User: Which surface of the target does this 65-residue minibinder cover? The target is a 4'-phosphopantetheinyl transferase superfamily protein from Erysipelotrichaceae.

Target: MRDFAIRWFGHGPEASYAALAPCFQQRVNRYTHPQARQQSIEAYTLLQTLLTRHAIPLQPLRLLPSGKWTMGPWFVSLTHCATGAAALISTRNDSIDMEPVRPLSWKRVEKTLSAAERHALANSSRPEAAFMTFWTRKEAYIKQKSEAGDVSYRAIDTLAWAGRATSWESHGTIVTVLEEIETCDA

Starting binder: MKITFHLEYKGKDVTVEIDKDKLEAISKEKKAVFLATVDGDNLVVYFITKDDVKLFKFDLEELLK

Model: It covers the edge of a sheet and the helices beside it. The binder's third strand pairs with the target's backbone at S167 and E169, while its first strand lies over target T166 and W168. The binder also reaches target A129, F134, R137 and L159 on the helices. Every structure here is a prediction, and every binding outcome is deduced from those models, with nothing measured.

Each trial alters the template, meaning the best binder so far.

User: Trial 1 changes E to D at position 8, K to Y at 20, K to R at 30 and V to I at 33. What happens?

Model: Binder E8 contacts target S170 and H171, while K20 hydrogen-bonds to target G163 and forms a salt bridge with E179. Binder K30 grazes the target, and V33 rests against target F134, R137, L159 and A162. Computed binding goes down sharply, with no reliable complex to inspect. Lost polar contacts could be responsible, but no single replacement can be blamed. The starting design remains the template.

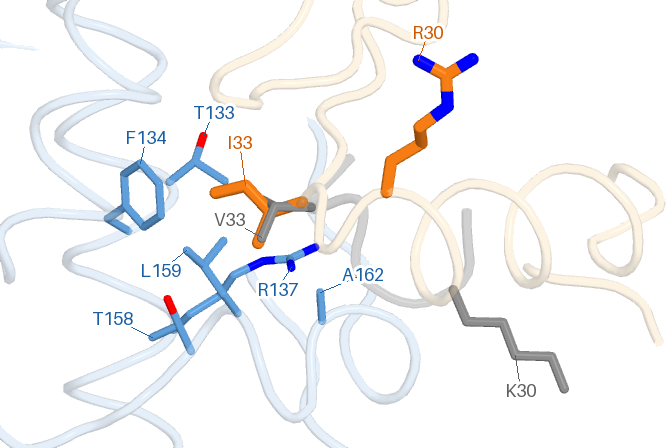
V to I at 33 and K to R at 30, with old side chains gray, new ones orange and target residues, including F134 and L159, blue. Each close-up shows one of several predicted models, with close polar atoms joined by dashes; only those that persist from model to model count as bonds in the text.

User: Trial 2 changes H to Y at position 6, K to I at 22, V to I at 33 and D to G at 51. How does it fare?

Model: Binder H6 touches target F4, I6 and W168, and K22 has no lasting contact. Binder V33 sits by target F134 and L159, and the D51 backbone hydrogen-bonds to target N123. This variant is predicted to bind much more tightly and becomes the template.

Binder Y6 keeps target F4 and W168, I33 adds target T158, I22 still has no steady partner, and G51 only brushes target N123. Elsewhere, binder I48 meets target T133, and E8 trades its backbone hydrogen bond to target S170 for a bond to H171, which binder D13 loses. Fuller packing at 33 may help, but the same replacement appears in trial 1, so credit belongs to the set.

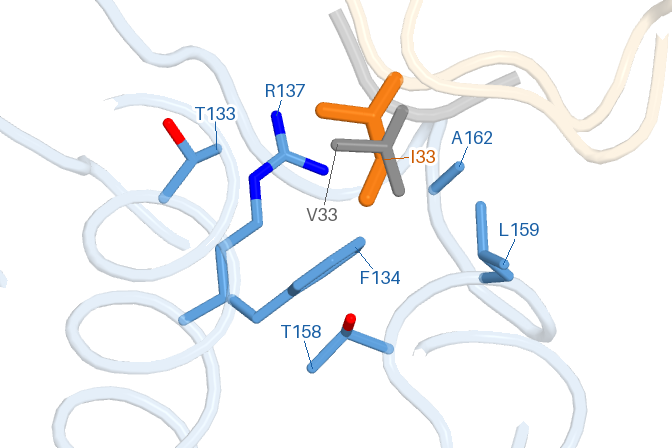
V to I at 33, among target F134, R137, T158 and L159.

User: What about trial 3, with I to V at position 33, L to A at 35, A to M at 36 and Y to F at 46?

Model: Binder I33 occupies the patch around target F134, and L35 lies against target A129, S167, W168 and I174. Binder A36 supplies the strand pairing, and Y46 leans on target R126. The set is predicted to be very harmful and yields no trustworthy pose. Shrinking two nonpolar side chains plausibly hollows out the interface, though the other replacements may contribute.

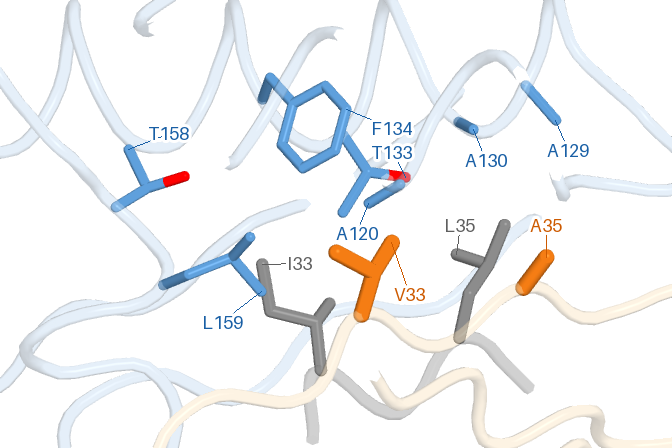
I to V at 33 and L to A at 35, overlaid on the template's pose near target A129, F134 and L159.

User: Trial 4 makes F to S at position 5, K to Y at 20, K to V at 31 and A to W at 32. What follows?

Model: Binder F5 covers target T166 and W168, while the other three only skim the stretch from target L159 to G163. Computed binding goes down steeply, and the binder's placement becomes uncertain. Serine may give up useful aromatic packing, or tryptophan may crowd the loop; this trial cannot separate the effects.

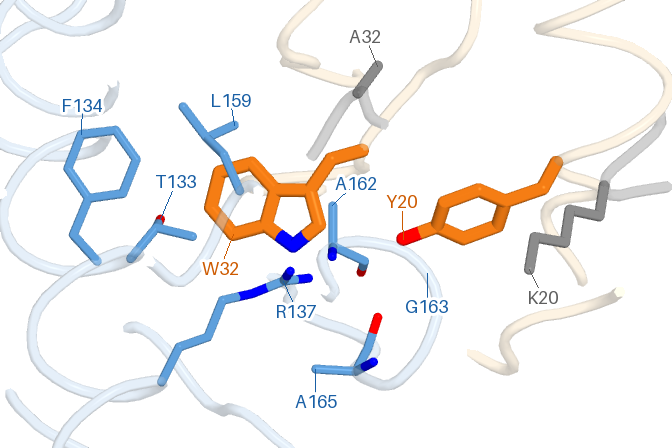
A to W at 32 and K to Y at 20, overlaid on the template's pose near target L159, A162 and G163.

User: Trial 5 is E to S at position 8 alone. What does that do?

Model: Binder E8 lies against target H171 and hydrogen-bonds to it. Serine is predicted to impair binding severely. No dependable pose emerges, but serine is probably too short to meet the histidine as glutamate does, and it lacks the negative charge.

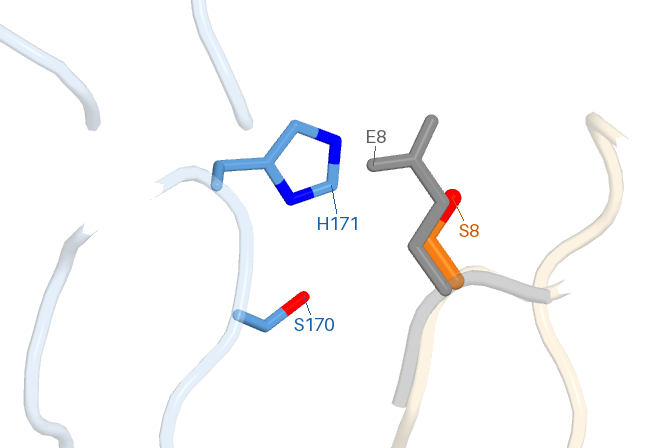
E to S at 8, overlaid on the template's pose beside target S170 and H171.

User: And trial 6, with I to Q at position 3, Y to Q at 6, E to Q at 8 and T to N at 49?

Model: Binder I3 and T49 make only glancing contacts, whereas Y6 meets target F4 and W168, and E8 bonds to target H171. The variant is predicted to bind far more weakly, with no settled arrangement. Losing the ring at 6 or the charge at 8 could explain it, though neither is isolated.

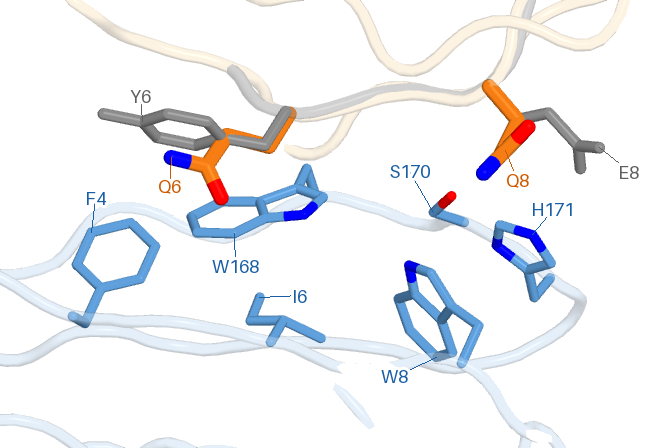
Y to Q at 6 and E to Q at 8, overlaid on the template's pose near target F4, W168 and H171.

User: Trial 7 changes E to K at position 8. What is the prediction?

Model: The glutamate's partner is again target H171. Lysine is predicted to be very harmful, and its contacts cannot be assigned. It has ample length but reverses the charge and cannot accept a hydrogen bond. Together with serine, this suggests that the site needs both reach and suitable polar chemistry.

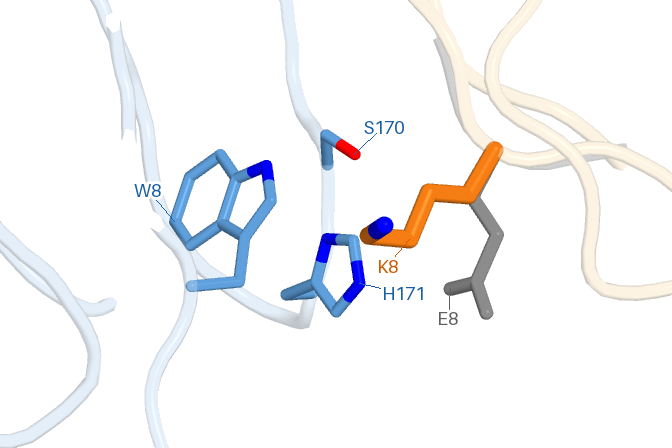
E to K at 8, overlaid on the template's pose near target W8, S170 and H171.

User: How about trial 8, L to V at position 35?

Model: Binder L35 nestles among target A129, S167, W168 and I174. Computed binding goes down a long way. The binder still docks in the model: V35 keeps target S167 and W168 and picks up T133, but loses A129 and I174. Valine is also nonpolar, so the likely problem is its shorter reach. A new contact between binder V53 and target A120 does not compensate.

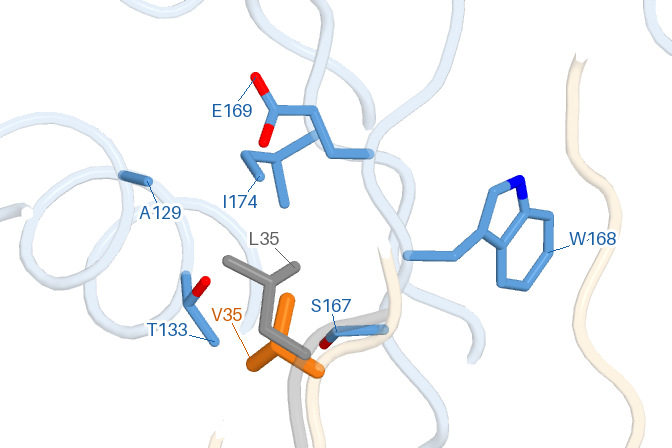
L to V at 35, among target A129, T133, W168 and I174.

User: Trial 9 is K to P at position 31. What happens?

Model: Binder K31 sits in a loop, lightly brushing target L159, A160 and A162. Proline is predicted to impair binding greatly, leaving no convincing complex. Those faint contacts do not explain so large a loss. Proline restricts the backbone, which might distort the approach to the binder's third strand.

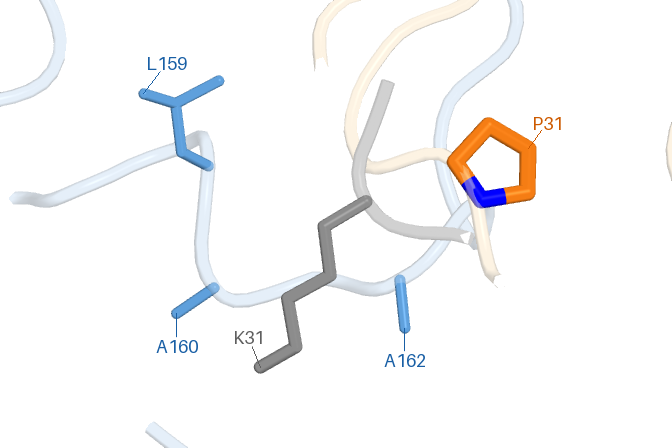
K to P at 31, beside target L159, A160 and A162.

User: What does trial 10, I to T at position 33, show?

Model: Binder I33 contacts target F134, R137, T158, L159 and A162. With threonine, the design is predicted to bind much more weakly, and its pose is unresolved. Both residues branch near the backbone, but threonine is smaller and brings a hydroxyl, probably a poor match for this largely nonpolar patch.

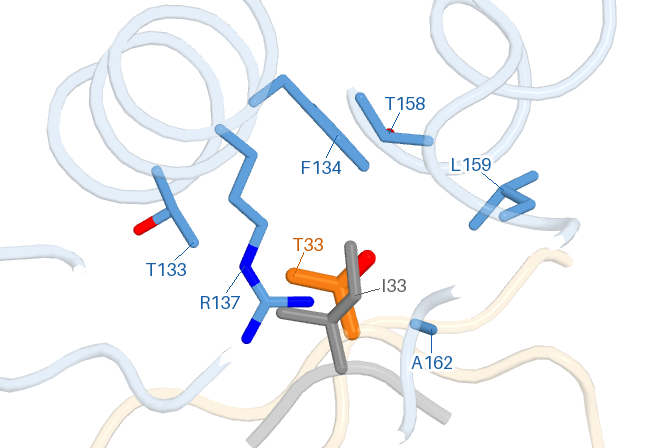
I to T at 33, among target F134, R137 and L159.

User: Trial 11 changes I to Y at position 48. How does that compare?

Model: Binder I48, on the fourth strand, touches target A130, T133 and F134. Computed binding goes up, and this variant becomes the template.

Binder Y48 keeps target A130 and F134 but drops T133. Binder F34 regains a backbone hydrogen bond to target R137 and contact with T166, while binder E8 recovers its backbone bond to target S170 and loses the bond to H171. The broad ring may fit the helix surface better and subtly reseat the binder.

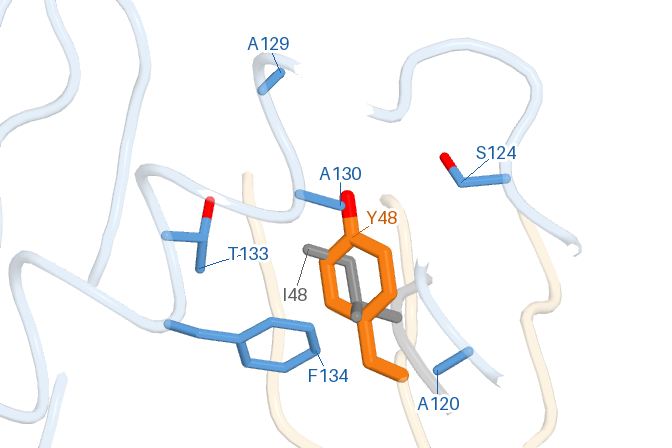
I to Y at 48, near target A130, T133 and F134.

User: Trial 12 combines Y to T at position 6, K to G at 31, I to S at 33 and G to D at 51. What results?

Model: In this template, binder Y6 meets target F4 and W168, K31 rests on target L159, I33 fills the patch by target F134, and the G51 backbone bonds to target N123. The combination is predicted to be very harmful, with no credible docking. Serine at 33 is a reasonable suspect given the threonine result, though the others may add to the loss.

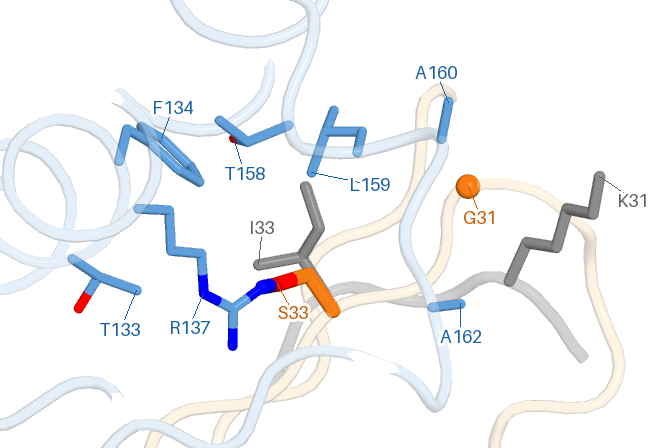
I to S at 33 and K to G at 31, near target F134, R137 and L159.

User: Trial 13 has L to W at position 7, I to M at 33, T to K at 37 and V to M at 53. What do they do?

Model: Binder L7 touches target W168, I33 lies by target F134, and T37 hydrogen-bonds to target E169. Binder V53 meets target A120, N123 and S124. Computed binding goes down heavily, and the new contacts are unknown. Longer side chains may overcrowd the interface, outweighing any attraction between lysine and target E169.

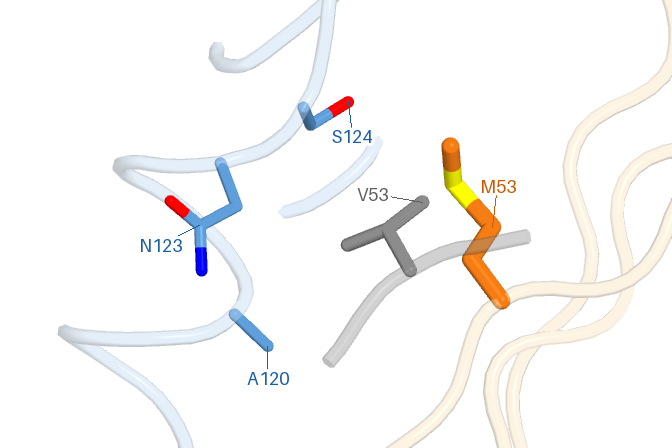
V to M at 53, overlaid on the template's pose near target A120, N123 and S124.

User: What about trial 14, Y to N at position 48?

Model: Binder Y48 lies across target A130 and F134. Asparagine is predicted to impair binding drastically, and no clear pose remains. A small polar amide probably cannot cover the nonpolar surface that either tyrosine or isoleucine can.

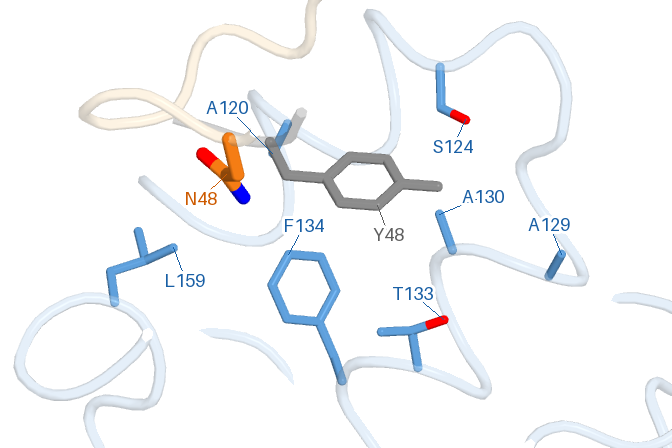
Y to N at 48, near target A130, T133 and F134.

User: Trial 15 changes F to V at position 5, Y to F at 6, L to H at 7 and D to E at 13. What is expected?

Model: Binder F5, Y6 and L7 all contact target W168, while D13 just grazes target W8 and H171. This design is predicted to bind far more weakly and cannot be placed reliably. A smaller residue at 5 and a more polar one at 7 may loosen the packing around the tryptophan, but neither is tested alone.

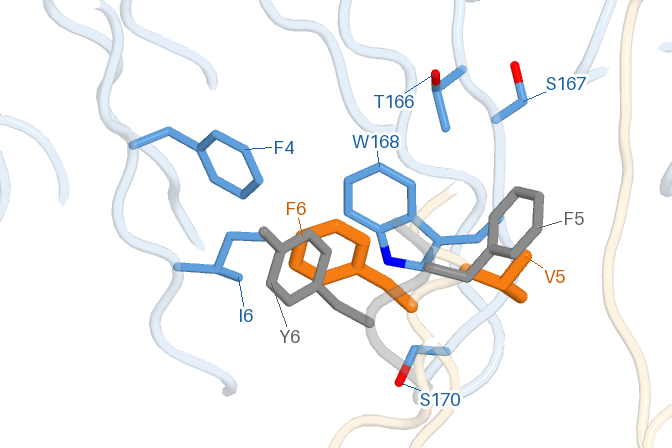
Y to F at 6 and F to V at 5, overlaid on the template's pose near target F4, T166 and W168.

User: Trial 16 is Y to K at position 48. How does it fare?

Model: The tyrosine's partners are still target A130 and F134. Lysine is predicted to be very harmful, leaving the complex ill-defined. Its flexible chain likely covers this surface poorly and brings a charge to a nonpolar spot.

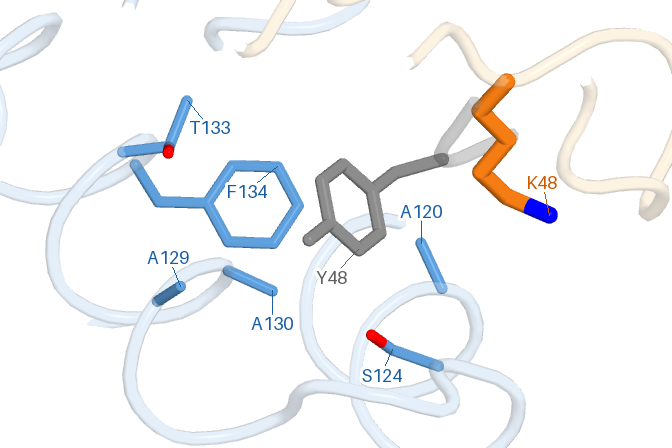
Y to K at 48, near target A129, A130 and F134.

User: Which design is best overall, and what does this target want?

Model: The best is the trial 11 design: MKITFYLEYKGKDVTVEIDKDILEAISKEKKAIFLATVDGDNLVVYFYTKGDVKLFKFDLEELLK

It carries H to Y at position 6, K to I at 22, V to I at 33, I to Y at 48 and D to G at 51. Its interface is modelled with confidence, and it is predicted to bind much more tightly than the starting design.

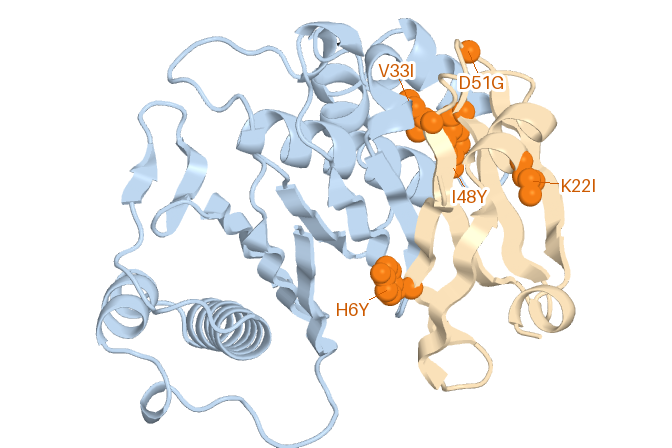
The whole final complex, with the target pale blue, the binder pale orange and side chains that differ from the start as orange spheres.

The predictions favor a binder that pairs its backbone at position 36 with target S167 and E169 and surrounds that pairing with well-fitted nonpolar side chains. Single replacements support leucine at 35 reaching target A129 and I174, isoleucine at 33 against target F134 and L159, and tyrosine at 48 over target A130 and F134. They also support glutamate at 8 beside target S170 and H171. Binder F5, Y6 and L7 around target W168, and binder T37 at target E169, look worth keeping, though that evidence comes from combined replacements.

The predictions disfavor shortening binder position 35, placing small polar residues at 33 or 48, and using lysine at 8 or 48, serine at 8 or proline at 31.